# Mutating a nanobody against an HxlR family regulator

A lone phenylalanine stands out among the aliphatic and polar side chains of a mostly helical site on the target, a DNA-binding HxlR family transcriptional regulator from Actinoplanes campanulatus. All structures and binding outcomes here come from a predictive model, not from experiment.

Target sequence: MATDILRRVGEKWSVLLLAVLQHGPRSFNQLDRTVEGLSRRILTRTLRALEGDGLISRRPAGDRMEYALTDLGRSLLPLIVAIGEWAFEHAPQIEAARQRGGVR

Starting nanobody, numbered sequentially: QVQLVESGGGLVQAGGSLRLSCAASGRTSSIATVGWFRQAPGKEREFVAAISRAYDFKYYADSVKGRFTISRDNAKNTVYLQMNSLKPEDTAVYYCAAQSRASLDFIDESLYNYWGQGTQVTVSS

Folding the sequences together gives this model.
């Protein structure tokens, strides 16, 4: 269902992990160190969800497991960037609308 | 339309600390990401760290993990790079740079629209 993928691209940690993996495979510990404020519990849950969607793969690399973008995950990333750019560009307009609604 | 000015560089002994500042002026609301790069003599410029306002995310190069911390003071439009446990290998000119687009690629120099003039950091052995 297309709606399920749309939910994924709205999740901050999913987006950031895909962005990190565009620079190459990473172990769990490397991912944990990359993003401040991401708990190991949330990291584990997010990685499982991304793997379950086929956006990342998990494989042995020496004595560790590594995560990498799949072709599917790599193809999704530019679309996520485009949505993020739109949101950042229009953030002042969106915030102004929220303030008007909040003060009425 | 954005101007970036680095400060805080200098000479320090190995094991010491420095804090670099990147003060932004002009259309600072358009800044999506601030990054630090460095260039040692005879080497190519390399990524150090970045902080994204658009995604509230910090990213570090492997060579500085655990030693450097990037942070932002929105009231002062200033980004800081706290550099601890400095090594002679950290000797370089450090550049502050900014992306005006909400990219998820923090390492690619071509995505940074604005650059400061650089500040020298020298770590003596």

Initially, all three nanobody CDR loops meet that phenylalanine, target Phe88. CDR2 also reaches target Lys12, Leu16 and Glu36, while CDR3 covers target Ala19, Val81 and Glu85. Each trial mutates the current lead, at first the starting design.

## Ala54Tyr/Asp56Glu/Tyr59Ala

In CDR2, Ala54 touches target Phe88, Asp56 forms a salt bridge with target Lys12, and Tyr59 lies against target His23 and Thr34. The variant ranks lower. Tyr54 hydrogen-bonds to the backbone of target Gly84, but Glu56 loses the bridge and Ala59 has no stable partner. Removing the Tyr59 ring may contribute.

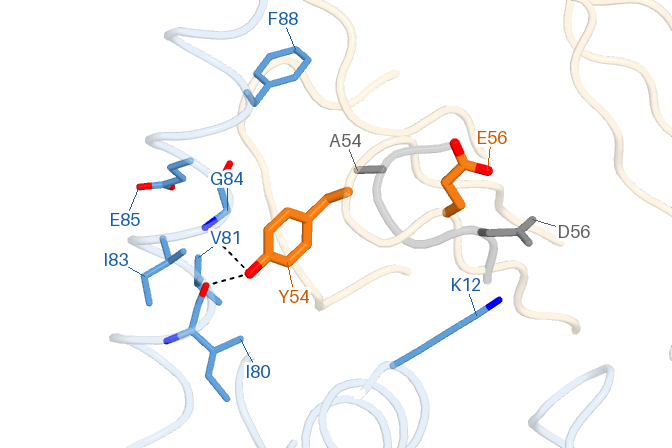
Ala54Tyr/Asp56Glu near target Lys12, Gly84 and Phe88, with old side chains gray, new ones orange and target residues blue. Each close-up shows one of several predicted models, with close polar atoms joined by dashes; only those that persist from model to model count as bonds in the text.

## Lys58Tyr/Ser103Val/Phe106Pro

Binder Lys58 pairs with target Glu36, while CDR3 residues Ser103 and Phe106 graze target Val81 and His23, respectively. The calculation strongly disfavors this combination. No reliable complex emerges; lost charge pairing or a proline-constrained loop could be responsible.

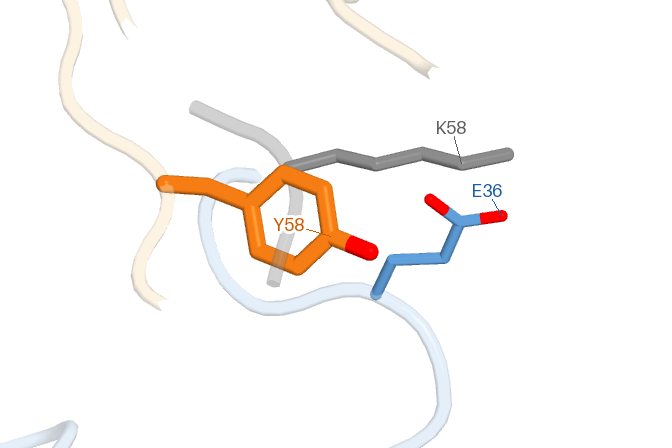
Lys58Tyr beside target Glu36.

## Tyr59His/Arg101Gly/Ser103Thr

Binder Tyr59 meets target His23 and Thr34, Arg101 forms a salt bridge with target Glu85, and Ser103 skims target Val81. This variant is predicted to bind worse. All three replacements make only glancing contacts, suggesting that packing and charge pairing are lost without compensation.

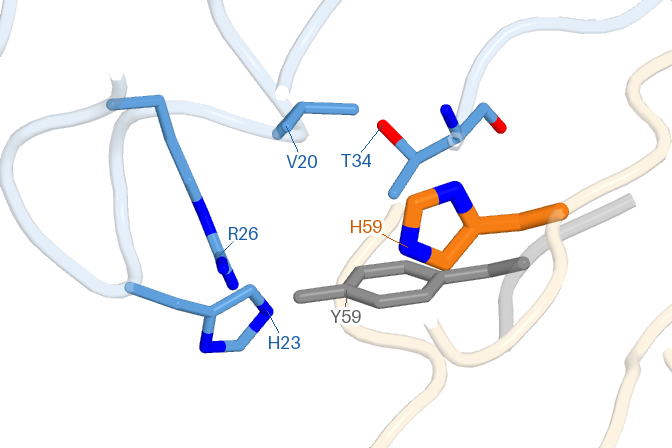
Tyr59His among target Val20, His23, Arg26 and Thr34.

## Ala32Pro/Ala54Val/Gln99Lys

Ala32 in CDR1 and Ala54 in CDR2 rest against target Phe88; Gln99 in CDR3 has no lasting target contact. Together the mutations are predicted to be deleterious. Pro32 and Val54 still reach Phe88, but binder Ala102 loses it, and binder Asp56 and Tyr59 also shed contacts. The added bulk may shift the nanobody.

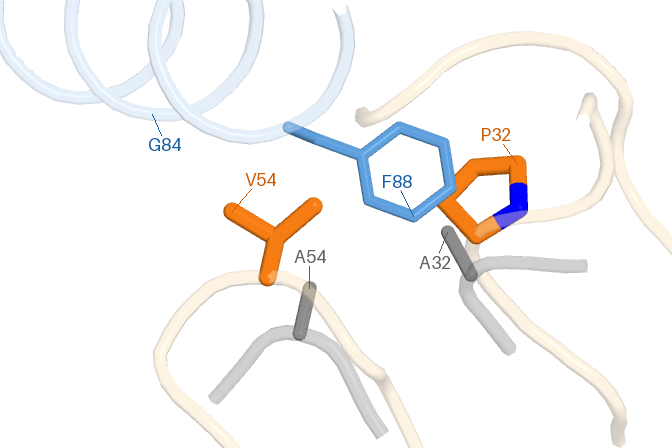
Ala54Val/Ala32Pro with target Gly84 and Phe88.

## Ser30Leu/Arg101Tyr/Ile107Gln

Binder Ser30 brushes target Phe88, Arg101 pairs with target Glu85, and Ile107 leans on target His23. The design ranks far lower. Its placement is uncertain, but tyrosine cannot replace arginine's positive charge, a plausible cost.

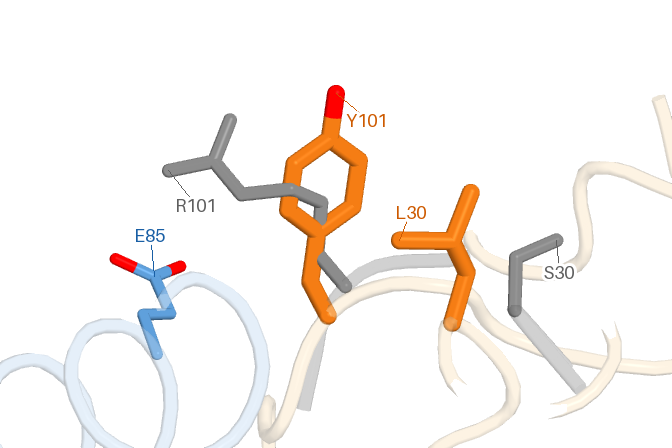
Arg101Tyr/Ser30Leu with target Glu85.

## Phe57Val/Ala102Gly/Ile107Gln

Binder Phe57 covers target Leu16, Val20 and Val35, Ala102 touches target Glu85 and Phe88, and Ile107 meets target His23. Predicted binding is much worse. Val57 reaches only target Lys12 and Leu16, Gly102 makes little contact, and the binder's Lys58 salt bridge disappears, although Gln107 keeps its partner. Smaller side chains probably leave hydrophobic surface uncovered.

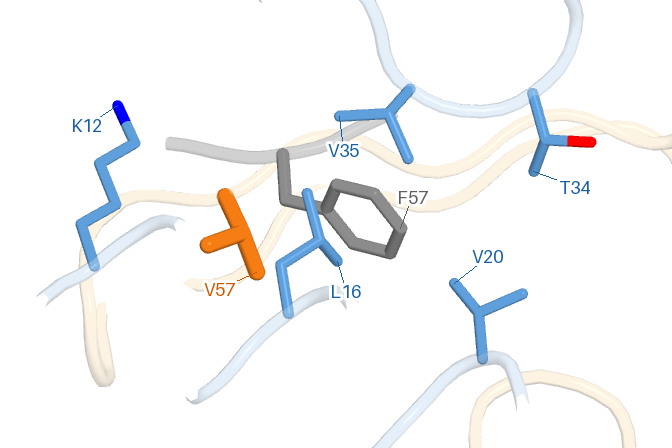
Phe57Val near target Lys12, Leu16, Val20 and Val35.

## Ser30Asp/Tyr55Phe/Leu104Tyr

Binder Ser30 grazes target Phe88, and Tyr55 lies over target Gly84. Binder Leu104 nestles among target Val15, Ala19 and Val81, with a backbone hydrogen bond to target Gln22. These mutations are heavily disfavored by the calculation. The model finds no dependable arrangement, perhaps because tyrosine is too large and polar for the leucine's niche.

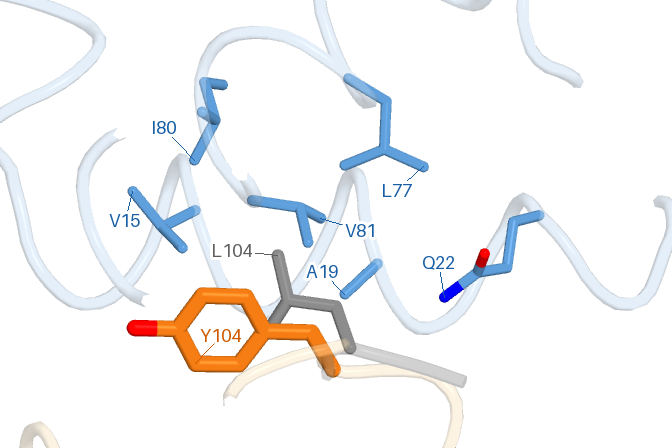
Leu104Tyr among target Val15, Ala19, Gln22 and Val81.

## Ser29Leu/Ser30Ala/Tyr59Asp

Both CDR1 serines lightly touch target Phe88, whereas binder Tyr59 sits against target His23 and Thr34. The variant ranks far below the current lead. Leu29 and Ala30 remain peripheral and Asp59 loses steady contact, making the tyrosine replacement the likeliest cause.

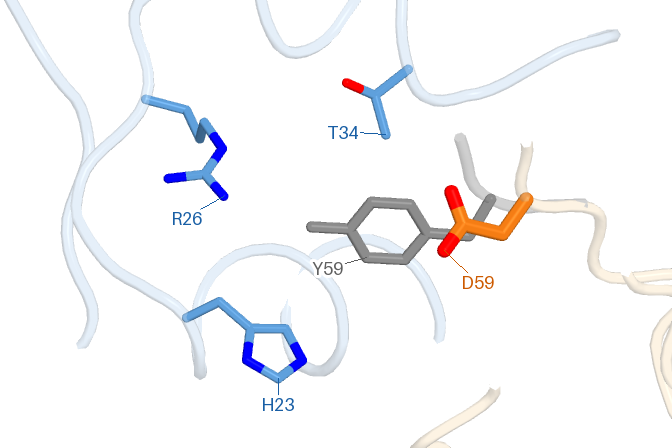
Tyr59Asp near target His23, Arg26 and Thr34.

## Tyr55Arg/Phe57Tyr/Tyr59Arg

In CDR2, Tyr55 covers target Gly84, Phe57 the hydrophobic patch around target Leu16, and Tyr59 target His23 and Thr34. The set is predicted to be severely deleterious. Its contacts cannot be assigned reliably; two added charges and a hydroxyl may suit these surfaces poorly.

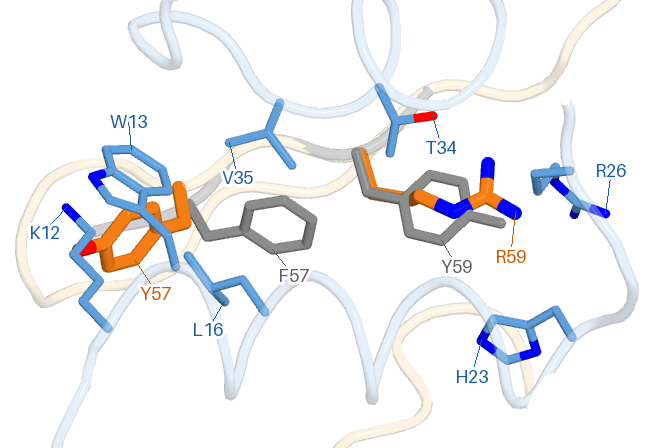
Phe57Tyr/Tyr59Arg, superimposed on the earlier design's pose, near target Leu16, His23, Thr34 and Val35.

## Lys58Thr/Arg101Tyr/Ser103Gly

Binder Lys58 and Arg101 bridge to target Glu36 and Glu85, respectively, while Ser103 skims target Val81. This design is predicted to bind far worse. It has no trustworthy docked position, plausibly because both glutamates lose their positive partners.

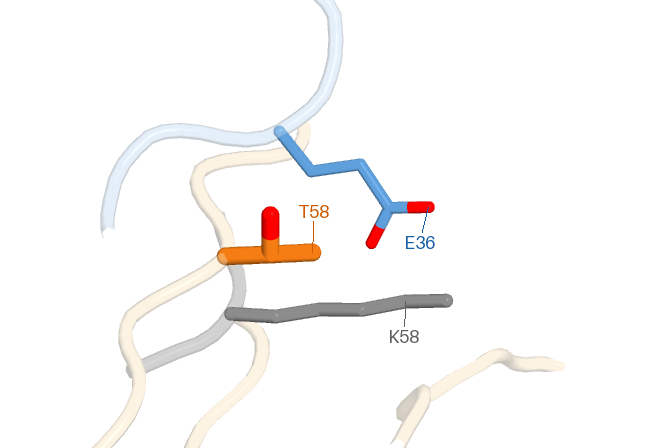
Lys58Thr beside target Glu36.

## Ile31Arg/Tyr55Leu/Phe57Trp

Binder Ile31 brushes target Phe88, Tyr55 meets target Gly84, and Phe57 spans target Leu16, Val20 and Val35. The calculation strongly disfavors the variant. Tryptophan might crowd the patch, but the modelled complex is too uncertain to explain the result.

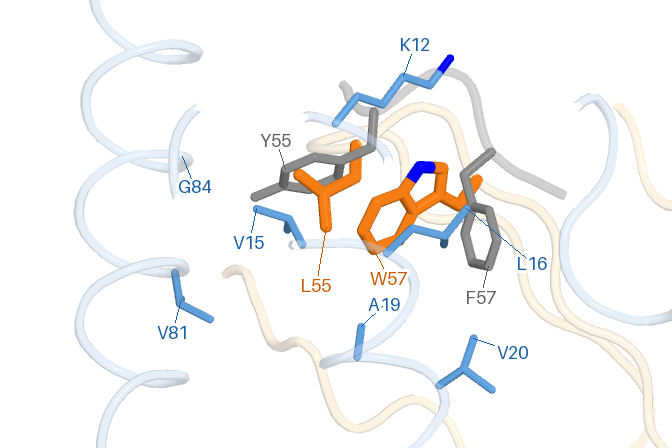
Phe57Trp/Tyr55Leu near target Leu16, Val20 and Gly84.

## Asp56Gln/Ser100Thr/Ala102Trp

Binder Asp56 pairs with target Lys12, Ser100 grazes target Phe88, and Ala102 touches target Glu85 and Phe88. The combination is predicted to be beneficial and becomes the current lead. Trp102 stretches across target Val81, Gly84, Glu85 and Phe88, while Thr100 stays marginal. Gln56 gives up the salt bridge, and binder Tyr55 and Phe57 now lie against Lys12. Because glycine lacks a side chain, the target helix probably offers room for a broad indole ring, whose packing may outweigh the lost bridge. The trial does not separate the three mutations, however.

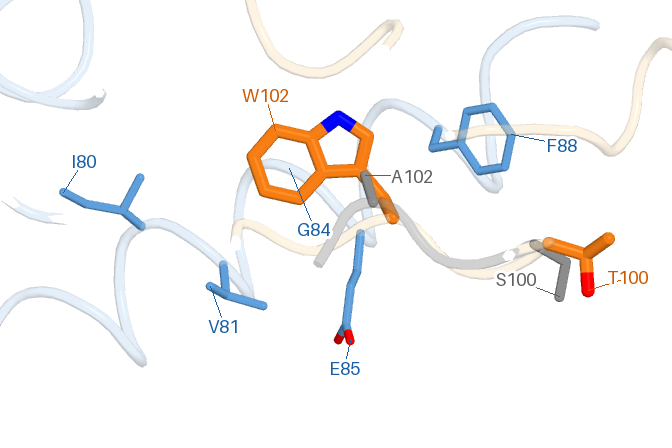
Ala102Trp/Ser100Thr with target Val81, Gly84, Glu85 and Phe88.

## Ser52Phe/Arg53Ile/Ala54Ser

In the current lead's CDR2, Arg53 touches target Phe88, while Ser52 and Ala54 lack stable target contacts. The variant ranks higher, and all three mutations are carried forward. Ile53 and Ser54 do not engage the target, but Phe52 settles against target Leu16, as does binder Tyr55, and binder Phe57 regains target Val35. An aromatic cluster shielding that leucine is a plausible source of the gain.

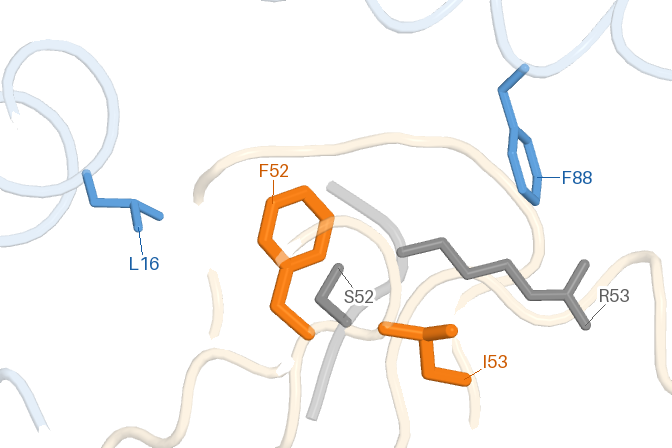
Ser52Phe/Arg53Ile with target Leu16 and Phe88.

## Phe52Ser/Phe57Leu/Trp102Ala

Binder Phe52 and Phe57 share target Leu16, and Trp102 lies along the target helix around Gly84. The calculation disfavors these mutations by a wide margin. Ser52 loses contact, Leu57 reaches only target Lys12 and Leu16, and Ala102 keeps only target Glu85 and Phe88. Reduced coverage of both patches probably explains the decline.

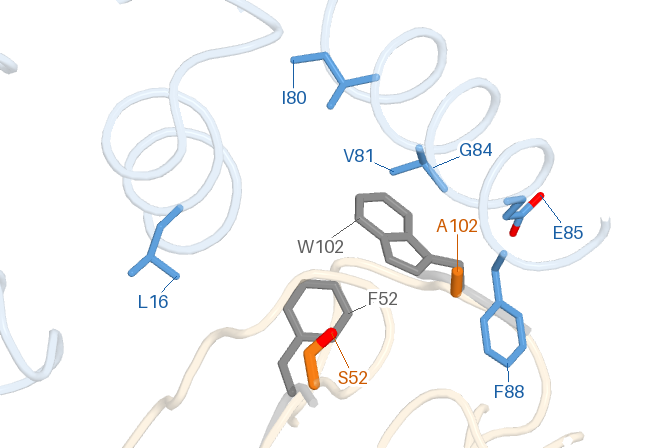
Trp102Ala/Phe52Ser near target Leu16, Val81, Gly84 and Phe88.

## Thr100Gly/Trp102Phe/Ile107Thr

In CDR3, Thr100 skims target Phe88, Trp102 covers target Val81, Gly84, Glu85 and Phe88, and Ile107 meets target His23. Much worse binding is predicted. Phe102 keeps the same partners and Gly100 stays marginal, while Thr107 largely withdraws from His23. These contacts explain little of so large a drop; the smaller ring or a more flexible loop may contribute.

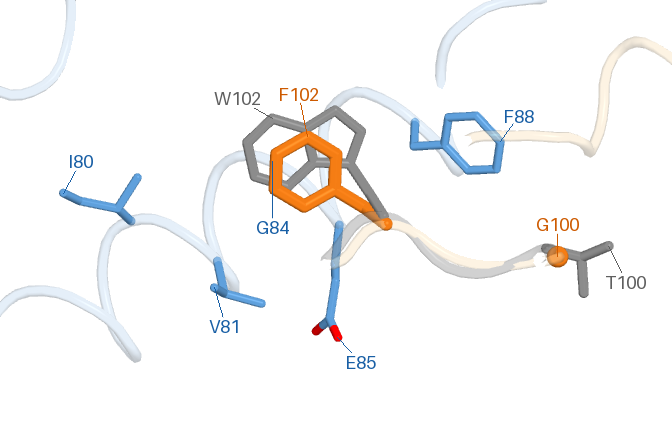
Trp102Phe/Thr100Gly with target Val81, Gly84, Glu85 and Phe88.

## Tyr55Phe/Leu104Ser/Ile107Leu

Binder Tyr55 now rests on target Lys12 and Leu16, Leu104 on target Val15, Ala19, Ile80 and Val81, and Ile107 on target His23. The design ranks far lower. The model cannot place it with confidence, possibly because small, polar serine leaves the leucine's niche unfilled.

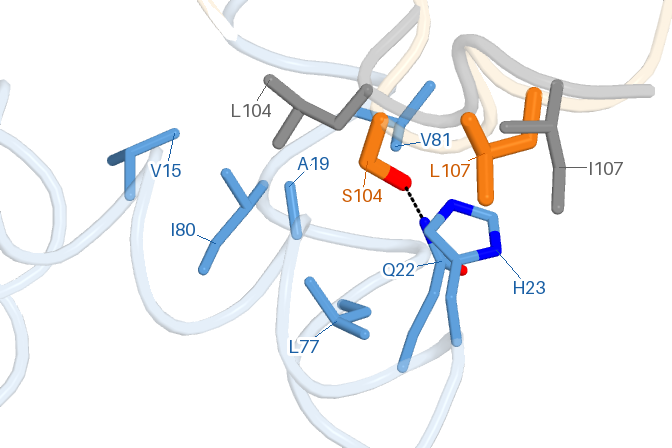
Leu104Ser/Ile107Leu near target Val15, Ala19, His23 and Val81.

## Ser29Lys/Ile31Val/Leu104Glu

Binder Ser29 and Ile31 only brush target Phe88, while Leu104 occupies the niche between target Val15 and Val81. The mutations are predicted to be highly deleterious. No reliable binding geometry results; burying a carboxylate among aliphatic side chains is a likely penalty.

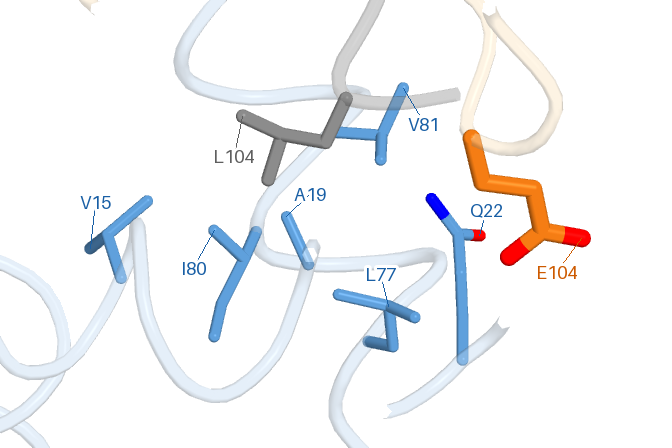
Leu104Glu among target Val15, Ala19, Ile80 and Val81.

## Ser52Phe/Arg53Ile/Ala54Ser/Asp56Gln/Ser100Thr/Ala102Trp

The best design overall carries these six mutations. It ranks far higher than the start, and its interface is confidently predicted.

Final sequence: QVQLVESGGGLVQAGGSLRLSCAASGRTSSIATVGWFRQAPGKEREFVAAIFISYQFKYYADSVKGRFTISRDNAKNTVYLQMNSLKPEDTAVYYCAAQTRWSLDFIDESLYNYWGQGTQVTVSS

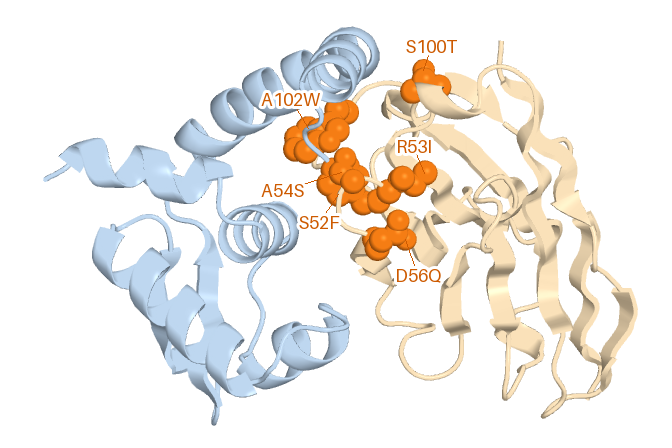
The whole final complex, with the target pale blue, the binder pale orange and side chains that differ from the start as orange spheres.

The predictions favor a binder that covers the target's helices with large hydrophobic side chains, although every trial combines mutations, so individual roles remain inferences. In CDR3, they favor tryptophan at 102, over target Gly84 and Phe88, and leucine at 104, among target Val15, Ala19, Ile80 and Val81. In CDR2, they favor Phe52, Tyr55 and Phe57 around target Leu16, along with Tyr59, which in the final model touches target Val20 and Thr34 and hydrogen-bonds to target Arg26.

Around this core, the favored design keeps positive charges at binder positions 58 and 101, facing target Glu36 and Glu85, and Ile107 against target His23. A salt bridge to target Lys12 appears dispensable. The predictions argue against combinations that remove those positive charges, replace binder Tyr59, resize binder Phe57, shrink binder Trp102, or put a polar or charged side chain at binder position 104.